# Changing an antibody Fv against a Bacillaceae sigma factor

The target is an RNA polymerase sigma factor from Bacillaceae, possibly a single domain of it: MDNQSLDTIYRSYMIDIYRYLLSLCGDSYLAEDIVQETFLRAFLYIEDINNINNIKPWLFSVAYHTFVDVKRKAKFNVIKEDYFFGNIMQMDSPEKKVILKKQVQEIRQIINKMKEKQKHAILLVDFHQLSYQEAATVMSVNVPHLKVLLFRARKAVVKRQYERSKFDE

The starting Fv, numbered sequentially along each chain, is: VH: EVKLVESGGGLVKPGGSLKLSCTASGITISKYYMSWVRQIPEKRLEWVASIDFRNFAYYPDSVKGRFTISRDNVRNILYLQMSSLRSEDTALYYCARGTRLDYWGQGTLVTVSS VL: DIVMTQAAFSNPVTLGTSASISCRSTKSIEEFLGITLLYWYLQKPGQSPQLLIYQASKLASGVPDRFSSSGSGTDFTLRISRVEAEDVGVYYCAQLQDFKYTFGGGTKLEIK

The two are predicted to dock like this:
Amino acid sequence: MDNQSLDTIYRSYMIDIYRYLLSLCGDSYLAEDIVQETFLRAFLYIEDINNINNIKPWLFSVAYHTFVDVKRKAKFNVIKEDYFFGNIMQMDSPEKKVILKKQVQEIRQIINKMKEKQKHAILLVDFHQLSYQEAATVMSVNVPHLKVLLFRARKAVVKRQYERSKFDE
Amino acid sequence: EVKLVESGGGLVKPGGSLKLSCTASGITISKYYMSWVRQIPEKRLEWVASIDFRNFAYYPDSVKGRFTISRDNVRNILYLQMSSLRSEDTALYYCARGTRLDYWGQGTLVTVSS
Amino acid sequence: DIVMTQAAFSNPVTLGTSASISCRSTKSIEEFLGITLLYWYLQKPGQSPQLLIYQASKLASGVPDRFSSSGSGTDFTLRISRVEAEDVGVYYCAQLQDFKYTFGGGTKLEIK
Repeated sequence: MDNQSLDTIYRSYMIDIYRYLLSLCGDSYLAEDIVQETFLRAFLYIEDINNINNIKPWLFSVAYHTFVDVKRKAKFNVIKEDYFFGNIMQMDSPEKKVILKKQVQEIRQIINKMKEKQKHAILLVDFHQLSYQEAATVMSVNVPHLKVLLFRARKAVVKRQYERSKFDE
Repeated sequence: EVKLVESGGGLVKPGGSLKLSCTASGITISKYYMSWVRQIPEKRLEWVASIDFRNFAYYPDSVKGRFTISRDNVRNILYLQMSSLRSEDTALYYCARGTRLDYWGQGTLVTVSS
Repeated sequence: DIVMTQAAFSNPVTLGTSASISCRSTKSIEEFLGITLLYWYLQKPGQSPQLLIYQASKLASGVPDRFSSSGSGTDFTLRISRVEAEDVGVYYCAQLQDFKYTFGGGTKLEIK
């Protein structure tokens, strides 16, 4: 696979990966650093893209494991490279960047009080459109366990919406 | 077919400079991770430089600050600029394609001697 | 830094029998999402190195299936079933970590 395919993968998935990581960590500067590290790891380990049946869930797995590593290490220092930082700025304007951050804030408001595994399941499946099998793979759980987590997460969302409608008229 | 041909080796005195070339056919090298690897005859292989598709370069400490990898996308040529050469830099220098180094040239010999 | 160690010579083998070549690292080679960036190369006399194995166990294009590789952590083995005369040469392992390669010293395969 040539370098054009790697660049195409980055351009196709960077925004989605950024939203996912920002939803997990809530810090845009940290999310940007993890995006860069995620794609550097992806480029290193993708040696034969033809052996990867579906690149999207694989990239989410890389992103998640990178996020977990960052959480575990207490310190995380990344010198932002122009390639990655410039492409994040290809959202083109301060206005578009503000809109993206607001979308993530709305996601976080919905899921913020859930247990971590429930939050992760609904984020992968409902906000990022991974299949049950794909999300189970990212989370390192089996599909029945994922379904239980997702059911509980969806129930909590419905309960919160119902409670809000009772007070808002 | 993929073919890589190194050139530019020769005899140089310690402290001197030399620029190696790797001419590629059958691929567009600007699209690949590319590396230089050297070998003292009948001895171990040693990685000396790589350049990725973003043109970011990687070096071991043994050559960092003395060697520069680059490429000319118009001519489809990979370069290794070597300076402050030492006798331990004497080796056969190969260029190789990709992170798995799946194609190698024939090598070009650099001899650093008084 | 990771050092890759190989014996300089294999035990001599009879044509048609199997051979094993060992590679050891000073630190465990990282596995990320089931992928280990470990490689095997063969350098035949008078030739450039050629890729045999990538990702610790996958055969490169055109490499016969009598070559295989196994191992994890610090200990890796290249196995050649039914050794042929054309298999003579020096076998190198290598690892890639943080865009930096480290090669083993090479193991020369000898035929009885």

All structures and binding outcomes here are computational predictions, and none has been measured.

## 1. Light Y54F/L96E/F99L

Predicted affinity for light Y54F/L96E/F99L falls far below that of the starting design. Light Leu96 and Phe99 in CDR-L3 normally rest on target Leu44, with Phe99 also covering target Leu40, while light Tyr54 in the framework only grazes target Asp48. The mutant has no reliable pose, but adding a charge and removing a ring beside exposed leucines could both be costly.

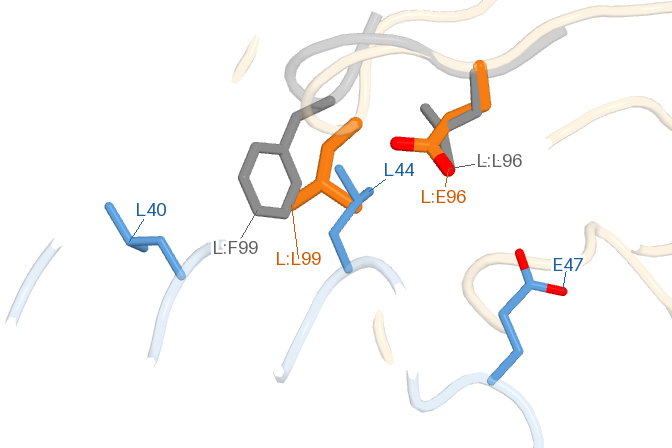
Light F99L and L96E laid onto the earlier pose near target Leu40, Leu44 and Glu47, with old side chains gray, new ones orange and target residues blue. Here and below, any dashes link polar atoms that lie close in one sampled model; some don't hold up in repeat predictions, and the text doesn't count them.

## 2. Heavy K31Y, light L37M/F99V

Heavy K31Y with light L37M/F99V severely undermines the predicted interaction. Heavy Lys31 in CDR-H1 lies against target Asp2 and Asn3 and hydrogen bonds to Asn3 and Gln4. Light Leu37 in CDR-L1 contacts target Leu44 and Tyr45. No dependable complex emerges, so blame is hard to place, though light 99 has again traded its ring for an aliphatic side chain.

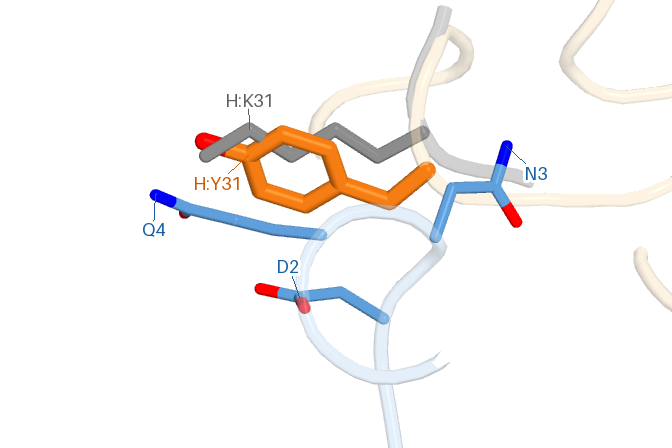
Heavy K31Y laid onto the earlier pose beside target Asp2, Asn3 and Gln4.

## 3. Light E30Q/F99R/Y101M

Introduced into this binder, light E30Q/F99R/Y101M is a predicted setback. The pose shifts, and light Arg99 forms a salt bridge with target Glu37, keeping Leu40 but losing Leu44. Light Gln30 merely brushes target Lys73, and light 101 makes no lasting contact as either residue. A polar partner is evidently within reach of light 99, but the bridge may not repay the lost hydrophobic cover.

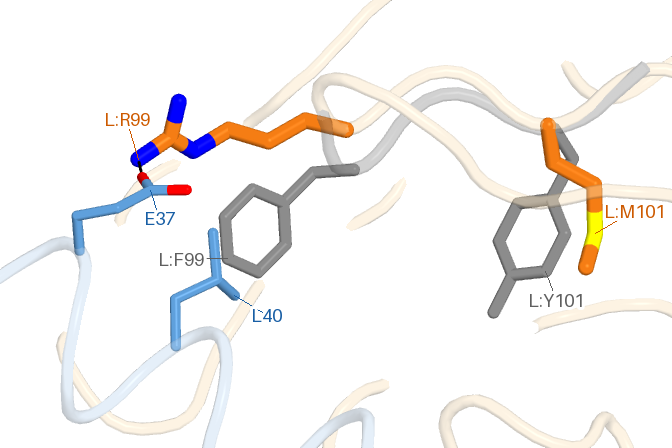
Light F99R and Y101M with target Glu37 and Leu40, the old binder laid onto the new pose.

## 4. Light L33M/L96R

What light L33M/L96R does to predicted binding is weaken it. Light Met33 in CDR-L1 meets target Ser61, Val62 and His65 just as leucine did, and light Arg96 still lies on target Leu44. The contacts do not explain the loss, although a charge next to that leucine is a reasonable suspect.

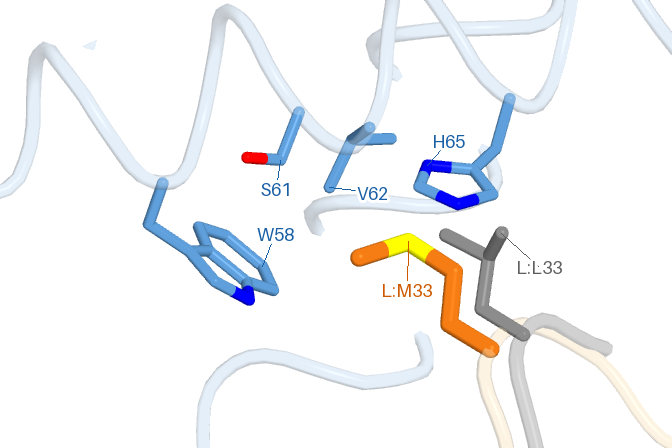
Light L33M with target Trp58, Ser61, Val62 and His65, the old binder laid onto the new pose.

## 5. Heavy K31T/T99H, light D98V

With heavy K31T/T99H and light D98V, computed affinity declines steeply from the best design so far. Heavy Thr99 in CDR-H3 had only skimmed target Glu47, as light Asp98 had target Leu44, and the mutant cannot be placed with confidence. Losing the heavy Lys31 contacts at the target's N-terminus could matter, as could crowding by the histidine.

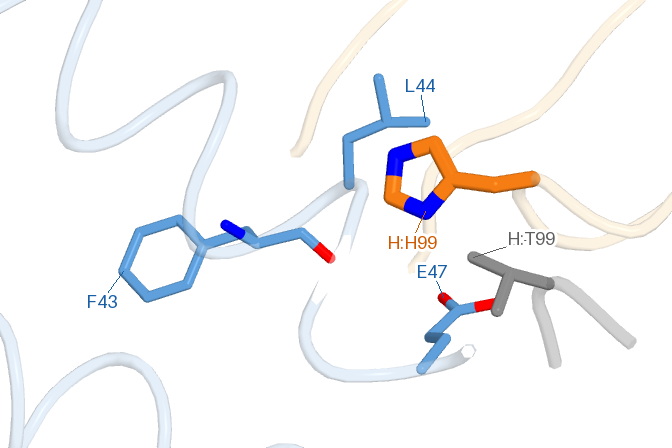
Heavy T99H near target Phe43, Leu44 and Glu47.

## 6. Heavy R54S, light I35V

Because of heavy R54S and light I35V, the modelled interaction is weaker. Heavy Arg54 in CDR-H2 forms a salt bridge with target Glu81 and lies along Tyr83 and Phe84 in a target loop. Serine gives up the bridge and scarcely reaches the rings. Light Val35 still contacts target Tyr45, so the arginine looks like the greater loss.

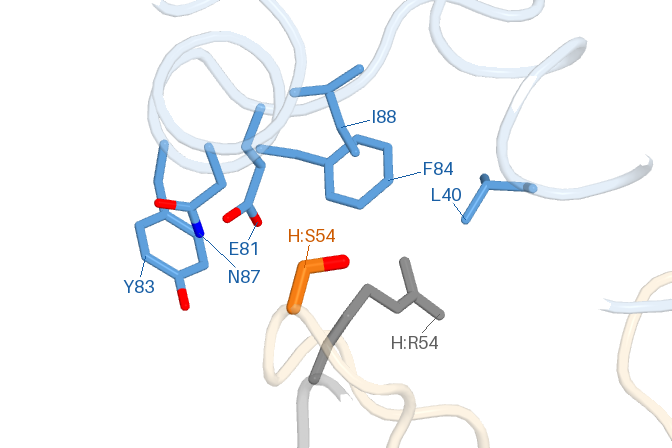
Heavy R54S among target Leu40, Glu81, Tyr83, Phe84, Asn87 and Ile88.

## 7. Heavy S30R, light L37F

Heavy S30R with light L37F is a major setback for predicted binding. Heavy Ser30 hydrogen bonds to target Asn3 through its backbone, and light Leu37 fits against target Leu44 and Tyr45. Both replacements are bulkier and may not fit, but with no trustworthy pose that remains a guess.

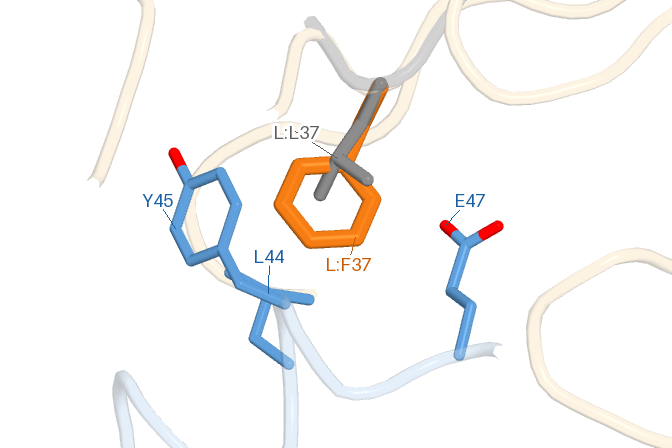
Light L37F laid onto the earlier pose beside target Leu44, Tyr45 and Glu47.

## 8. Heavy Y58F/D102N

Heavy Y58F/D102N strengthens predicted binding and is carried forward. Heavy Tyr58 in CDR-H2 had no stable contact, whereas phenylalanine settles against target Tyr83, perhaps more easily without a hydroxyl to bury. Heavy 102 in CDR-H3 has no steady partner before or after. The pose also shifts, bringing heavy Tyr33 onto target Leu44, heavy Arg54 onto target Tyr10 and heavy Phe56 onto target Leu40. This broader packing may explain the gain, and either change could be behind it.

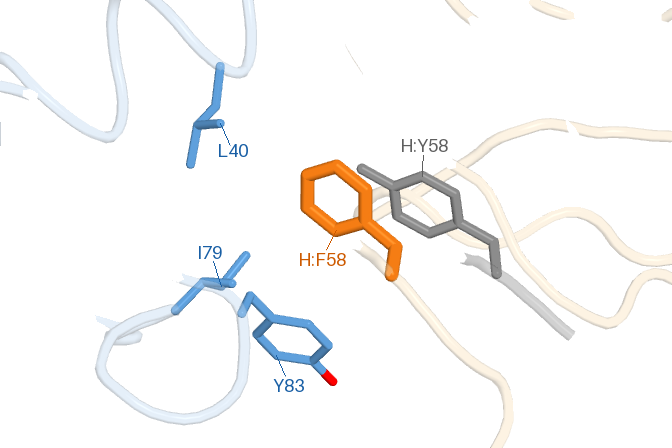
Heavy Y58F with target Leu40, Ile79 and Tyr83.

## 9. Heavy Y33F/D52S/T99S

For heavy Y33F/D52S/T99S, predicted affinity improves on the best design so far, and all three changes stay. Heavy Phe33 keeps the contact with target Leu44. Heavy Ser99, like threonine, touches that leucine and hydrogen bonds to its backbone and to target Glu47. Heavy Ser52 grazes target Leu40, where aspartate grazed both Leu40 and Phe43.

The new contacts come from heavy Phe53, which reaches target Tyr10 and Ile88. Removing a hydroxyl and a charge beside this hydrophobic surface may let the loops seat better.

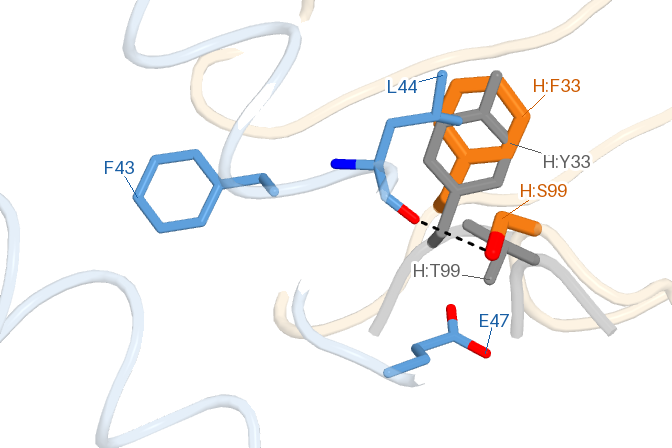
Heavy T99S and Y33F with target Phe43, Leu44 and Glu47.

## 10. Heavy S99K, light K100R

Heavy S99K with light K100R undermines the computed interaction. Heavy Lys99 still touches target Leu44, but its hydrogen bond moves to the backbone of target Phe43, and the one to Glu47 disappears. Light 100 has no steady contact either way. In the shifted pose, despite some new packing, heavy Phe33 leaves target Leu44, heavy Phe53 loses target Tyr10 and Ile88, and heavy Arg54 approaches the like charge of target Arg11. Lysine is probably too long for this spot.

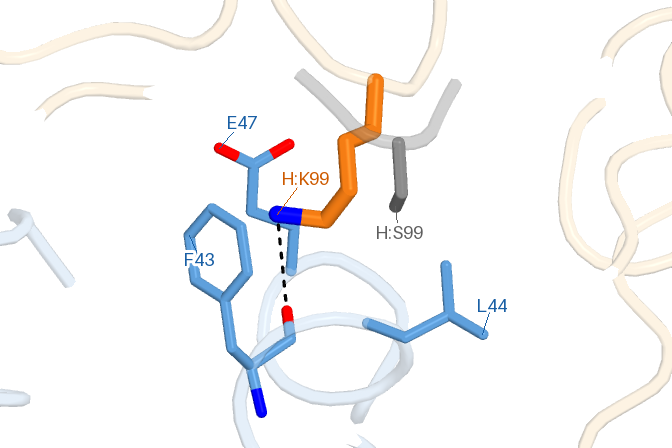
Heavy S99K with target Phe43, Leu44 and Glu47.

## 11. Light L37D/F99Y

Light L37D/F99Y is an improvement for predicted binding and gives the new best design so far. Light Asp37 gives up target Leu44 but stays against Tyr45 and now hydrogen bonds to it. Light Tyr99 keeps the ring on target Leu40 and Leu44 while adding hydrogen bonds to Glu37 and the backbone of Arg41. Elsewhere, heavy Tyr32 contacts target Glu47, and heavy Arg97 forms a salt bridge with it. Both changes seem to satisfy polar groups bordering the hydrophobic patch, though their shares cannot be separated.

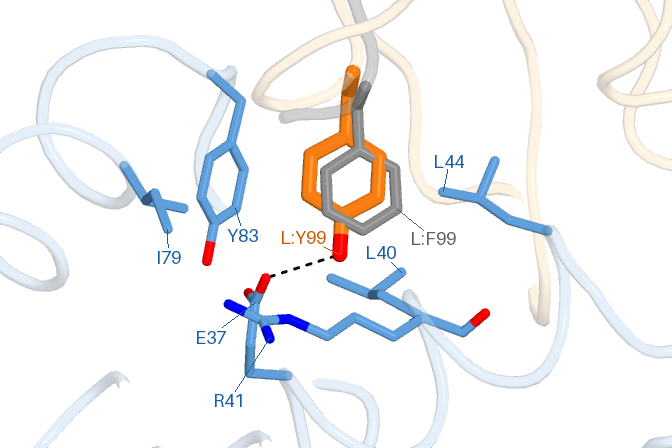
Light F99Y with target Glu37, Leu40, Arg41, Leu44, Ile79 and Tyr83.

## 12. Heavy T28K/F33I

Heavy T28K/F33I leaves predicted binding about where it is and is not kept. Heavy 28 makes no lasting contact as either residue. Heavy Ile33 covers target Phe43 and Leu44 as phenylalanine does, suggesting that a ring is optional here. Heavy Phe56 gains target Asn87, while light Leu96 loses target Leu44 and light Tyr99 loses its bond to target Arg41.

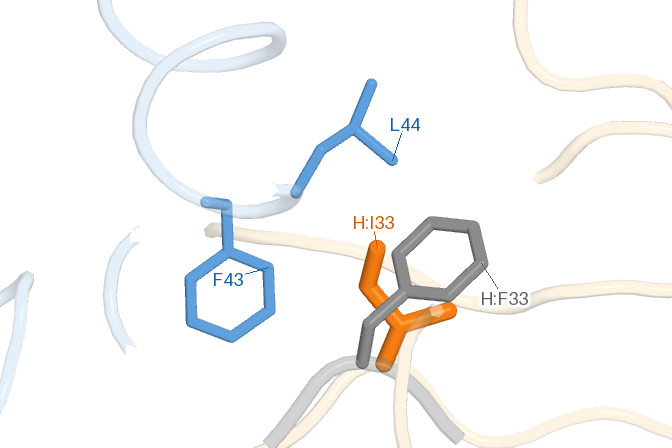
Heavy F33I against target Phe43 and Leu44.

## 13. Heavy F53I/S99H, light F32W

Predicted affinity for heavy F53I/S99H with light F32W declines from the best design so far. Heavy Phe53 spans target Leu6, Asp7, Tyr10, Phe39, Phe43 and Ile88, of which isoleucine retains only Leu6 and Phe43. Heavy His99 exchanges the bond to the target Leu44 backbone for one to Asp48. Light Trp32 keeps target Arg41, Tyr45, Val62 and His65 and adds a hydrogen bond to Asp69. The pose shifts, and the new polar contacts apparently cannot offset the lost packing.

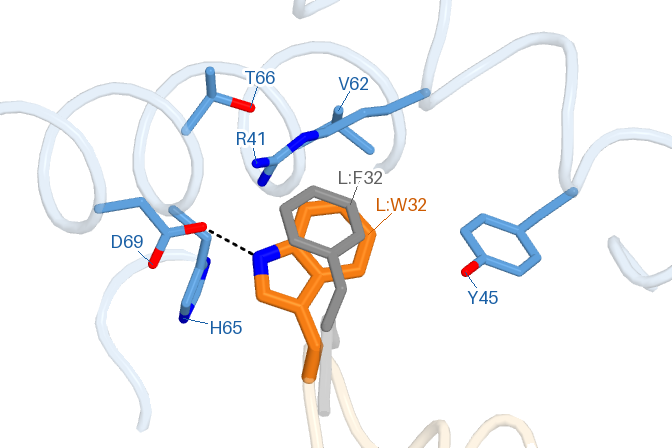
Light F32W with target Arg41, Tyr45, Val62, His65, Thr66 and Asp69.

## 14. Heavy F58L, light F32I/D37S

Under heavy F58L and light F32I/D37S, the modelled interaction is badly undermined. The changes remove the heavy-chain ring on target Tyr83, the light-chain ring lying between target Tyr45 and His65, and the carboxylate bonded to Tyr45. No credible pose remains to show which matters most, but two of the three weaken the hold on the same tyrosine, at least in principle.

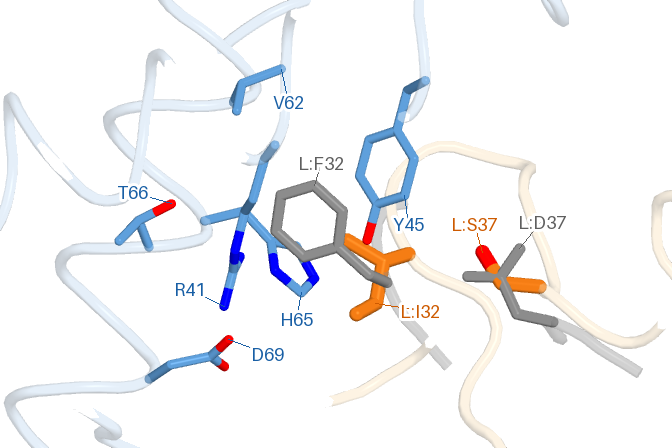
Light F32I and D37S with target Arg41, Tyr45, Val62, His65, Thr66 and Asp69.

## 15. Heavy F53S, light F32T

Introducing heavy F53S and light F32T sets predicted binding back. Heavy Ser53 only brushes target Asn3, Leu6 and Phe43, leaving the phenylalanine's broad site largely empty. Light Thr32 keeps target Arg41 and Tyr45 but falls short of Val62 and His65. Each ring had bridged separate target helices, which these small polar side chains seem unable to do as well.

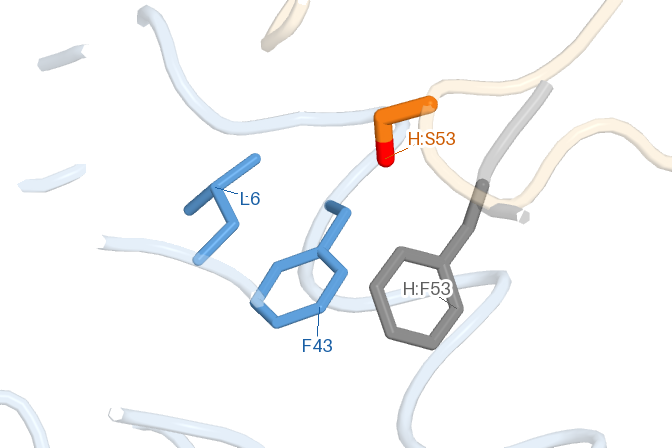
Heavy F53S with target Leu6 and Phe43, the old binder laid onto the new pose.

## 16. Heavy S30T, light Y99H

Heavy S30T with light Y99H leaves predicted binding essentially as it is, and neither change is kept. Heavy Ser30 had grazed target Phe43, while threonine makes a backbone hydrogen bond to target Asn3. Light His99 preserves the bond to target Glu37 and contact with Leu40 and Arg41, but loses Leu44 and the Arg41 backbone bond. New salt bridges from light Glu30 to target Arg72 and light Asp98 to target Lys73 may compensate.

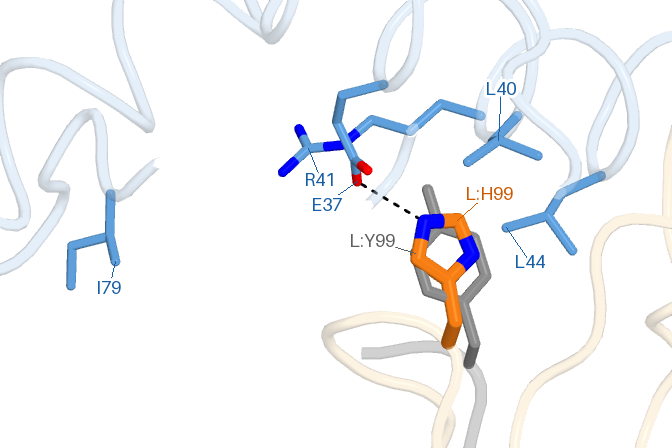
Light Y99H with target Glu37, Leu40, Arg41, Leu44 and Ile79.

## The best design overall

Mutant 11 is the best, carrying heavy Y33F/D52S/Y58F/T99S/D102N and light L37D/F99Y. It has a confidently modelled interface and is predicted to bind far better than the start.

Its sequence is: VH: EVKLVESGGGLVKPGGSLKLSCTASGITISKYFMSWVRQIPEKRLEWVASISFRNFAFYPDSVKGRFTISRDNVRNILYLQMSSLRSEDTALYYCARGSRLNYWGQGTLVTVSS VL: DIVMTQAAFSNPVTLGTSASISCRSTKSIEEFLGITDLYWYLQKPGQSPQLLIYQASKLASGVPDRFSSSGSGTDFTLRISRVEAEDVGVYYCAQLQDYKYTFGGGTKLEIK

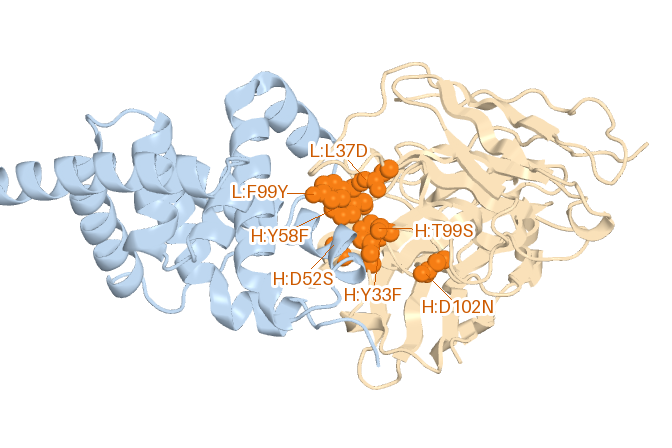
The final complex, with the target pale blue, the binder pale orange and side chains that differ from the start as orange spheres.

## What this target wants from a binder

The predictions favor hydrophobic cover over the target helix bearing Leu40, Phe43, Leu44 and Tyr45, with polar partners at its edges. Heavy 33 can be phenylalanine or isoleucine, and light 96 does best as leucine. Light 99 suits a ring that can also hydrogen bond to target Glu37, either tyrosine or histidine. Aspartate at light 37 pairs with target Tyr45, and a small serine or threonine at heavy 99 bonds to the target Leu44 backbone.

On either side, the models favor phenylalanines: heavy 53 among target Leu6, Tyr10 and Phe43, heavy 56 and 58 against the target's Tyr83 loop, and light 32 across target Tyr45, Val62 and His65. Heavy Arg54, Arg97 and Arg100 complement target Asp7, Glu47 and Asp48, respectively.

The predictions argue against shrinking the rings at heavy 53 and light 32, putting aliphatic residues at light 99, charging light 96, enlarging heavy 99 or shortening heavy Arg54. Since every mutant combines changes, these preferences are inferences, but added polar contacts tend to pay only when the main hydrophobic packing survives.